A histidine on a helix of the target, a YtkA-like domain-containing protein from Stappiaceae, sits among the heavy-chain loops of the antibody Fv varied here. Nothing was measured in a laboratory: the structures are computed, and each effect is called from a prediction model's assessment of the interface.

Target: MTGNIAKAICFVAVTPFLSAAPAFADCGDETGLLIKGDTAVLHATPPPSALEVGEPFALTLEICEAAAGMEVIRLNARMPAHGHGMNYEPELSRLDDGRYLAEGMLLHMPGEWEFVVDVRSSDQSERLTAAVDLKP

Starting Fv: VH: EVQLVQSGAEVKKPGSSVKVSCKASGYTSDKDASHWVRQAPGQGLEWIGEIDIEYGTTNYNQKFKDRATLTVDKSTSTAYMELSSLRSEDTAVYYCARTQLDEEENSTKFIWGQGTLVTVSS VL: DIQMTQSPSSVSASVGDRVTITCKASQGFFGNVAWYQQKPGKSPKLLIYADGNLGSGVPSRFSDSGSGTDFTLTISSLQPEDFATYFCQQSDFWPKTFGGGTKVEIK

Structure prediction before any mutation:
Amino acid sequence: MTGNIAKAICFVAVTPFLSAAPAFADCGDETGLLIKGDTAVLHATPPPSALEVGEPFALTLEICEAAAGMEVIRLNARMPAHGHGMNYEPELSRLDDGRYLAEGMLLHMPGEWEFVVDVRSSDQSERLTAAVDLKP
Amino acid sequence: EVQLVQSGAEVKKPGSSVKVSCKASGYTSDKDASHWVRQAPGQGLEWIGEIDIEYGTTNYNQKFKDRATLTVDKSTSTAYMELSSLRSEDTAVYYCARTQLDEEENSTKFIWGQGTLVTVSS
Amino acid sequence: DIQMTQSPSSVSASVGDRVTITCKASQGFFGNVAWYQQKPGKSPKLLIYADGNLGSGVPSRFSDSGSGTDFTLTISSLQPEDFATYFCQQSDFWPKTFGGGTKVEIK
Repeated sequence: MTGNIAKAICFVAVTPFLSAAPAFADCGDETGLLIKGDTAVLHATPPPSALEVGEPFALTLEICEAAAGMEVIRLNARMPAHGHGMNYEPELSRLDDGRYLAEGMLLHMPGEWEFVVDVRSSDQSERLTAAVDLKP
Repeated sequence: EVQLVQSGAEVKKPGSSVKVSCKASGYTSDKDASHWVRQAPGQGLEWIGEIDIEYGTTNYNQKFKDRATLTVDKSTSTAYMELSSLRSEDTAVYYCARTQLDEEENSTKFIWGQGTLVTVSS
Repeated sequence: DIQMTQSPSSVSASVGDRVTITCKASQGFFGNVAWYQQKPGKSPKLLIYADGNLGSGVPSRFSDSGSGTDFTLTISSLQPEDFATYFCQQSDFWPKTFGGGTKVEIK
């Protein structure tokens, strides 16, 4: 439940409203990658520049923008121009601070990859994608 | 539209090598991959390997790793598959295929060559 | 290597029928299965690739499902142009391996 304040009423009456900042300030800094869907936004670290062909890595996901109750339920990576996905299935887990950890990621070829993340709440689901250009 | 045209049929003796070419015509992208697949008479499909066009990175079926070599010549838009130490069981139709991302449709096209019959006769 | 065991080897069906083709992998993988259609004397055509994506120009009556080692291609309403042989392929691990094929014939 985000802080929501109806400001118009307050200038007519005395009741001031406090706007609560989101718990997820500062998404999209240079330490990571934004993964976007129609309405949801995630921030993934480390950034693509830290990734190497054939080297296993872990990806940390943070929800920046999402409808209430959205949870990350699946992460995948694929090469659309090659017609295949990853050789290894990541293990996805939720951390105590609400972030998600995907372990055992491996991008086995250089080229254009696409991270694909599925999020779901009781009311809706959404697929988020981000392109990643992996150099040799 | 992109077309893949393969070199003509070949008759080879056991122990020799064959090199099949696959020339792409029309608009192509270096982001694509070239795949090679064979089909023995009356049999299913067997994947040989792939080569990334931009970087030349190859992935081979382990069965073929010691005998197959995939290369690409970007200046002529031609991919090559060479198979050495041929045996009679290598008799098959050899196909090249190329994935192509269709950005307008946000989908992937798969373009196949016409196939090249390689016959290995003792 | 991951072996892909495809069944049935053939099926006789009528236009409008729902057709189901199964593939069973000899061991688990990431579940990325590709499906191909091949007509006599023609090159194979990719129908479905990673995450159930349809290839370009492939109609929505084609779909896949499955997890673990069991995967299914479904043609929801068979059309005259769908009479062909169908192959599955696991596309996650080297080597990429194909099923033995399922011939869909007109009844």

Antibody residues carry the prefix HC (heavy chain) or LC (light chain) and are numbered sequentially along each chain. Residues without a prefix, such as that histidine, H82, belong to the target. Each design is made from, and compared with, the parent sequence, meaning the best so far.

## Design 1: HC K31→E

HC K31, in CDR-H1, forms a salt bridge with E112. With glutamate there, the Fv is predicted to bind worse, and the mutation is dropped. The model cannot place the variant reliably, but turning an attractive charge pair into a repulsive one is a likely cause.

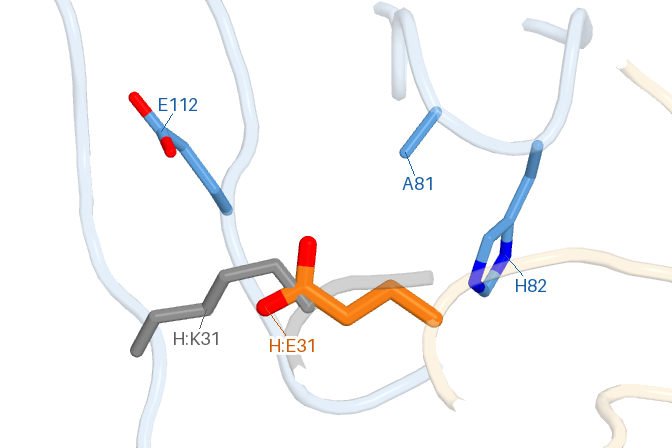
HC K31→E with A81, H82 and E112, showing the old side chain in gray, the new in orange and target residues in blue. Here and below, any dashes link polar atoms that lie close in one sampled model; only those that persist from model to model count as bonds in the text.

## Design 2: HC T99→E

In CDR-H3, HC T99 hydrogen-bonds to the A81 backbone and rests against H82. Glutamate is predicted to be damaging, so threonine stays. No dependable pose emerges; a longer, charged side chain probably fits poorly so close to the helix.

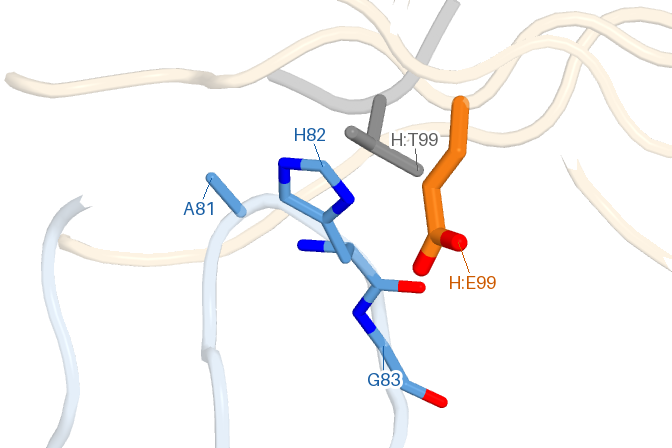
HC T99→E beside A81, H82 and G83.

## Design 3: HC A33→S

This mutation adds a hydroxyl to HC A33, a CDR-H1 residue lying against H82. It is predicted to be tolerated, without a gain that would change the parent sequence. Serine keeps the contact, presumably because it is nearly as small.

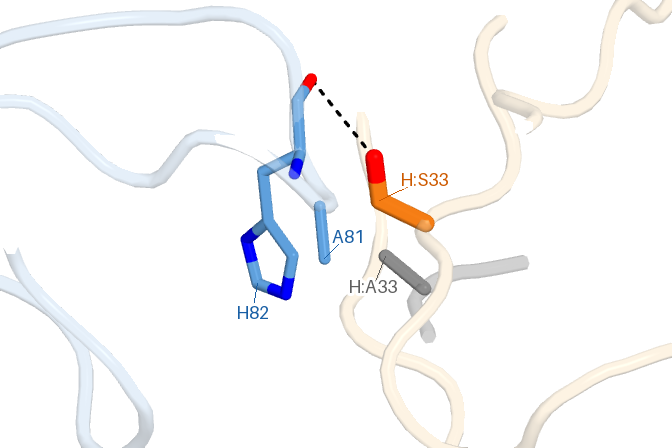
HC A33→S beside A81 and H82.

## Design 4: HC Y55→G

The ring of HC Y55, in CDR-H2, lies against P110 and P136. The glycine variant is expected to be a weaker binder and is set aside. Its placement is uncertain, but aromatic rings pair well with prolines, and glycine offers no such surface.

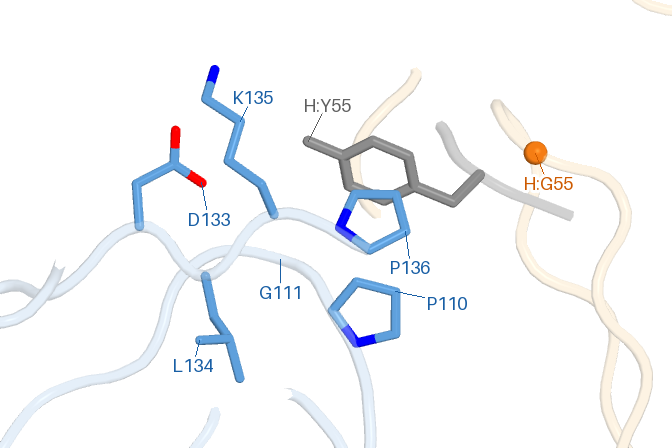
HC Y55→G, overlaid on the parent's pose, with P110, G111 and D133 through P136.

## Design 5: HC A33→N

HC A33, in contact with H82, now becomes asparagine. The modelled interface deteriorates, and alanine remains. There is no trustworthy pose to inspect, though the contrast with serine suggests room for only a small side chain.

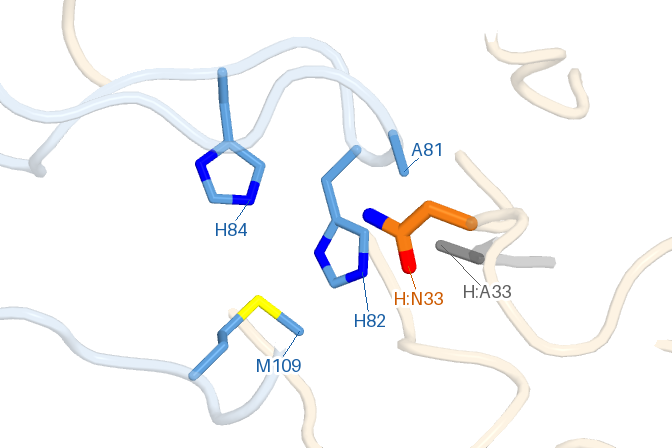
HC A33→N with A81, H82, H84 and M109.

## Design 6: HC D52→Q

HC D52, in CDR-H2, touches H82 and hydrogen-bonds to it. Glutamine leaves predicted binding about the same and is not adopted. It preserves both interactions, reaches M109 and bonds to the P110 backbone, while HC K31 loses its salt bridge with E112. These changes may cancel.

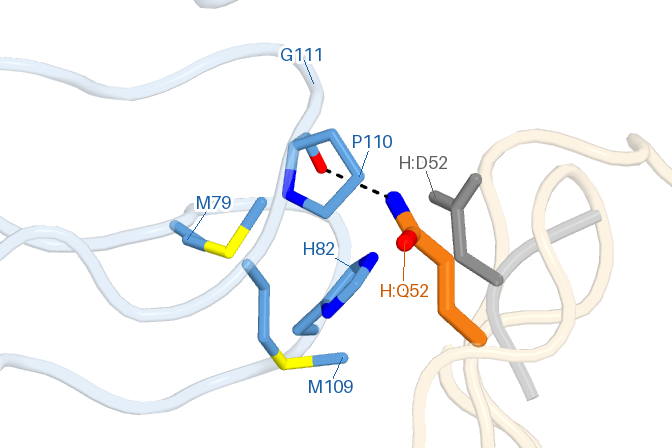
HC D52→Q with M79, H82, M109, P110 and G111.

## Design 7: LC W94→L

LC W94, in CDR-L3, only grazes N87 and H108. The leucine variant is predicted to bind better and becomes the parent sequence. Leucine settles against H84, and its backbone hydrogen-bonds to N87, suggesting that a smaller hydrophobic group lets the loop seat more closely.

The heavy chain adjusts too. HC H35 and HC E50 gain packing with H82, and HC L101 with A81. In exchange, HC E50 loses its packing with M109, HC T99 its packing with H82, and HC T108 its bond to the P80 backbone.

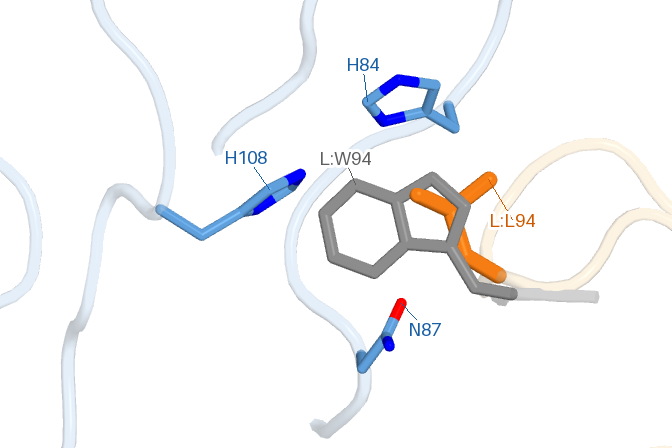
LC W94→L with H84, N87 and H108, the old binder overlaid on the new pose.

## Design 8: HC N59→I

HC N59, in CDR-H2, has marginal contact with H84, H108 and M109. By the model, isoleucine makes little difference, so asparagine stays. The new side chain presses against H108 and M109, but lost contacts of HC L101 with A81, LC F93 with M86 and LC K96 with G83 may offset that.

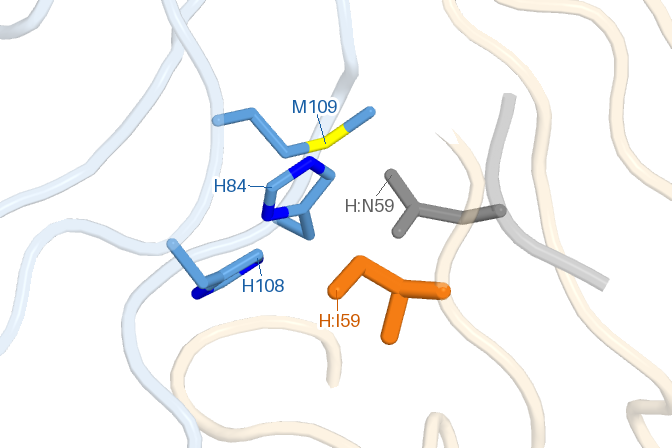
HC N59→I beside H84, H108 and M109.

## Design 9: HC A33→S/LC D92→L

HC A33 touches H82, while LC D92, in CDR-L3, shares a backbone hydrogen bond with G85. The double mutant is less likely to bind, by the model, and is discarded. Its contacts cannot be read with confidence. Because the serine alone was tolerated in an earlier parent, suspicion falls on the leucine, which may suit this polar spot poorly.

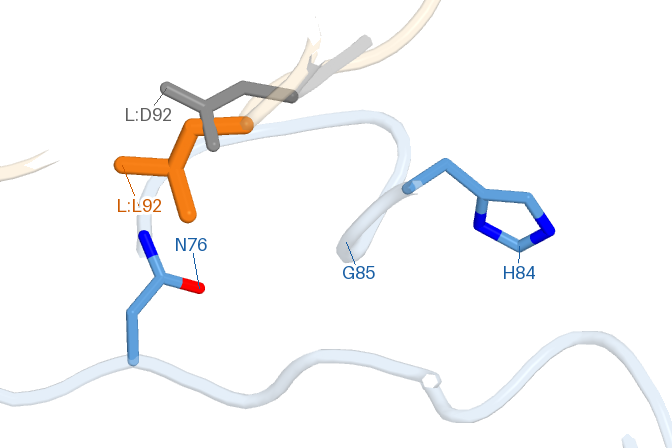
LC D92→L with N76, H84 and G85.

## Design 10: HC T108→A

HC T108, in CDR-H3, now only brushes P80. With alanine, the modelled interface improves greatly, and this becomes the parent sequence. The pose shifts, and the backbones of HC A108 and P80 form a hydrogen bond. Removing threonine's branched, hydroxyl-bearing side chain plausibly lets the main chains approach.

Elsewhere, HC E50 returns to M109, HC T99 returns to H82, and HC N59 meets H108. HC H35 loses its packing with H82, as does HC E50, along with a hydrogen bond to that histidine.

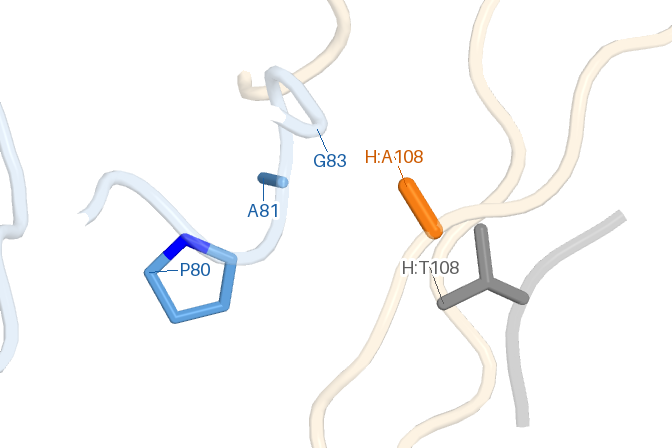
HC T108→A with P80, A81 and G83, the old binder overlaid on the new pose.

## Design 11: HC D52→S/LC K96→L

HC D52 lies against H82 and hydrogen-bonds to it, and LC K96, in CDR-L3, bonds to the G83 backbone. Replacing both is predicted to be advantageous, and the pair is carried forward. Both bonds disappear: serine merely skims H82 and M109, and leucine G83 and H84. HC N59 gains a hydrogen bond to H108, while HC T57 parts from M109. Burying fewer charges may repay the lost bonds, but neither mutation can be credited alone.

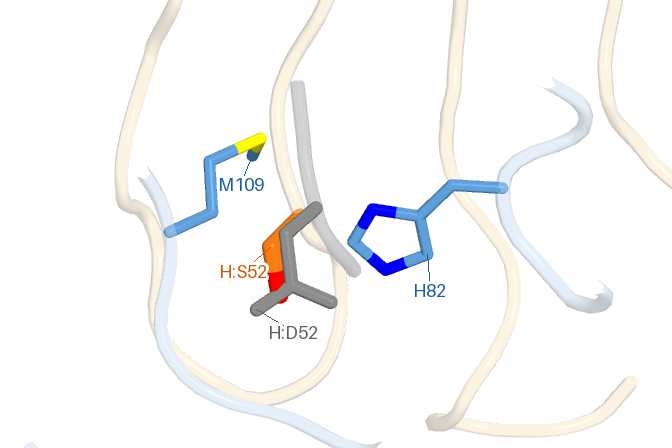
HC D52→S beside H82 and M109.

## Design 12: HC F110→H

HC F110, in CDR-H3, covers G83. The histidine variant is expected to be a much weaker binder and is not kept. Histidine finds no lasting contact with the target, and LC F30 loses its packing with R127. A polar ring may be unwelcome where the nonpolar one sat.

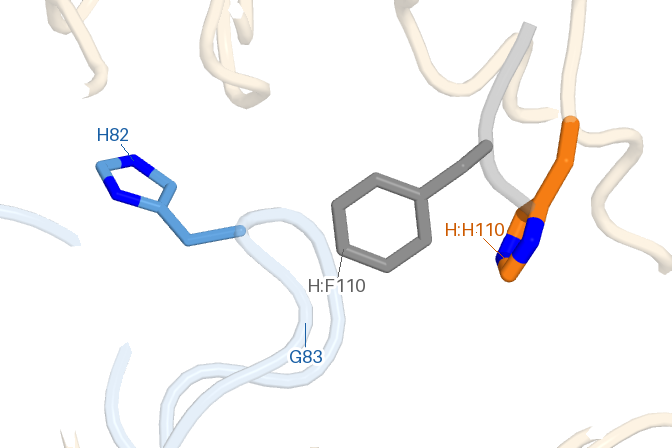
HC F110→H beside H82 and G83.

## Design 13: HC A108→S/LC D92→R

In the current parent, HC A108 lightly contacts P80, A81 and G83, and the LC D92 backbone bonds to N76. Together the mutations are predicted to be damaging, and neither is retained. Serine bonds to the P80 backbone, HC T99 gains contact with A81, and arginine makes a backbone bond with G85. Arginine also brings its positive charge near R78. That repulsion is a likely cause, although serine may share the blame.

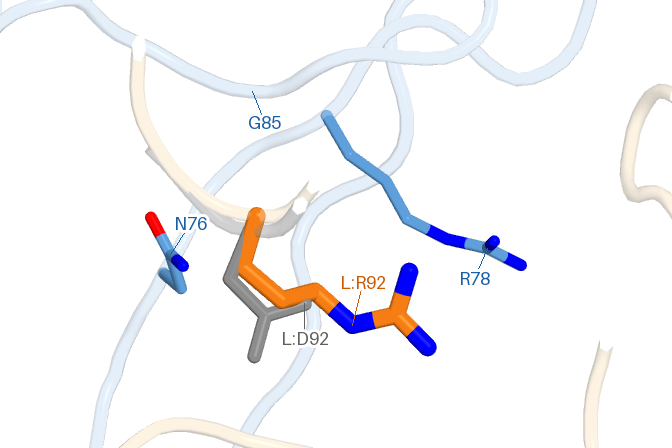
LC D92→R with N76, R78 and G85.

## Design 14: HC Y55→F/LC L96→V

HC Y55 rests on P110 and P136, whereas LC L96 hardly reaches G83 and H84. Predicted binding is essentially unchanged, and the parent sequence stands. Phenylalanine keeps both proline contacts, suggesting that the ring matters more than the hydroxyl. Valine has no consistent target contact, and LC S91 gains a bond to the G83 backbone.

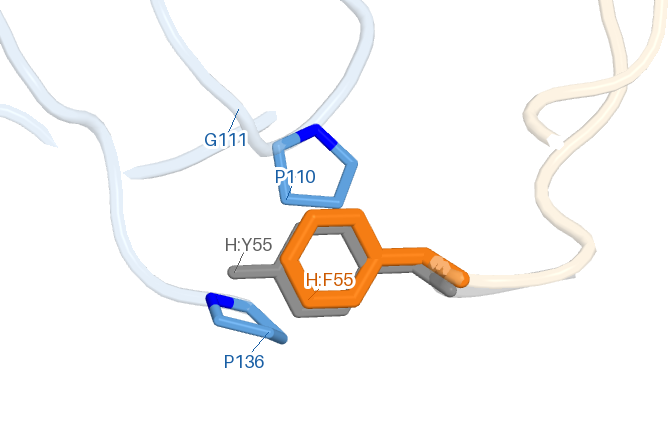
HC Y55→F with P110, G111 and P136.

## Design 15: LC F29→L

LC F29, in CDR-L1, makes only glancing contact with R74. With leucine, the Fv is expected to be a stronger binder and takes over as the parent sequence. The backbones of LC L29 and LC G28 now hydrogen-bond to R74, though LC F30 loses contact with V116. The smaller side chain probably helps by letting the loop present its main chain to the arginine.

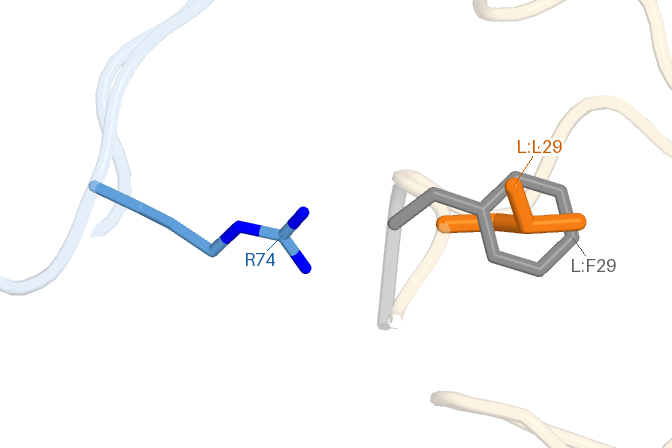
LC F29→L beside R74.

## Design 16: HC F110→P

HC F110, still against G83, is changed to proline. The mutation is predicted to be neutral, and phenylalanine stays. Proline has no stable target contact, while HC E50 gains a hydrogen bond to H82. Since histidine and proline both give up G83, that contact does not explain their different outcomes; proline's nonpolar character might.

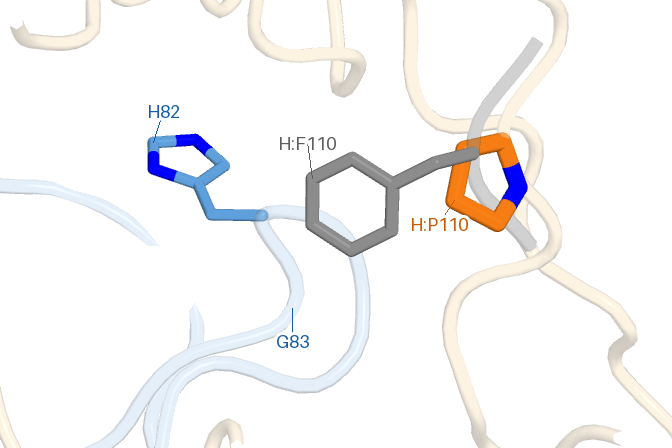
HC F110→P beside H82 and G83.

## Design 17: HC D32→S/HC S52→G

HC D32, in CDR-H1, sits at the fringe of A81 and H82, and HC S52 at the fringe of H82 and M109. The modelled interface neither improves nor deteriorates appreciably, so the pair is left out. Both replacements remain as loosely engaged, and HC T57 regains M109. Neither side chain seems to contribute much.

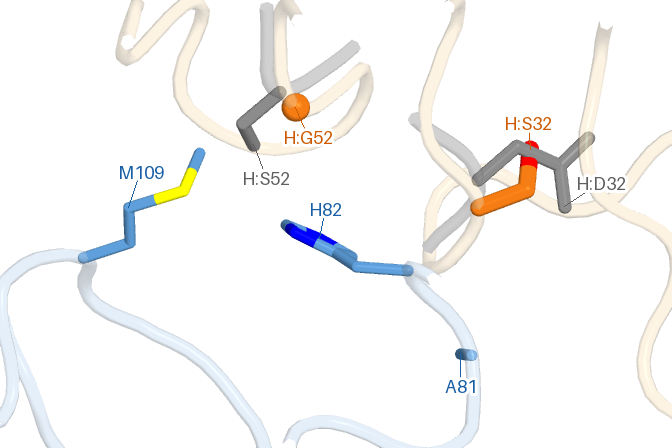
HC D32→S/HC S52→G with A81, H82 and M109.

## The resulting Fv

The best sequence is design 15, which carries HC D52→S/HC T108→A/LC F29→L/LC W94→L/LC K96→L. It is predicted to bind far better than the start, and its interface is modelled with confidence.

Final Fv: VH: EVQLVQSGAEVKKPGSSVKVSCKASGYTSDKDASHWVRQAPGQGLEWIGEISIEYGTTNYNQKFKDRATLTVDKSTSTAYMELSSLRSEDTAVYYCARTQLDEEENSAKFIWGQGTLVTVSS VL: DIQMTQSPSSVSASVGDRVTITCKASQGLFGNVAWYQQKPGKSPKLLIYADGNLGSGVPSRFSDSGSGTDFTLTISSLQPEDFATYFCQQSDFLPLTFGGGTKVEIK

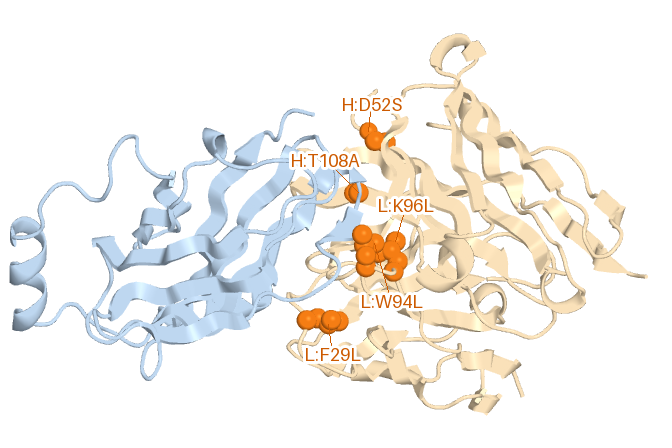
The whole final complex, with the target in pale blue, the binder in pale orange and side chains that differ from the start as orange spheres.

## What the target wants

The predictions favor a binder that fits closely around P80 through G85. HC A33, HC H35 and HC T99 surround H82, HC L101 and HC N106 meet P80, and HC E50 and LC L94 contact H84. HC N59 adds a hydrogen bond to H108. Aromatic residues hold the flanks: HC Y55 at P110 and P136, LC F30 at R74 through N76 and R127, and LC F93 at N76, Y88 and E89.

They also favor modest side chains that appear to let the backbone make hydrogen bonds: alanine at HC 108, and leucine rather than a large aromatic at LC 29 and LC 94. Serine at HC 52 and leucine at LC 96 are favored as a pair. HC 33 is best kept small, HC 55 aromatic and HC 110 nonpolar. The changes to avoid, by the model, are glutamate at HC 31 near E112 or at HC 99 beside the helix, histidine at HC 110 and, less certainly, leucine or arginine in place of LC D92.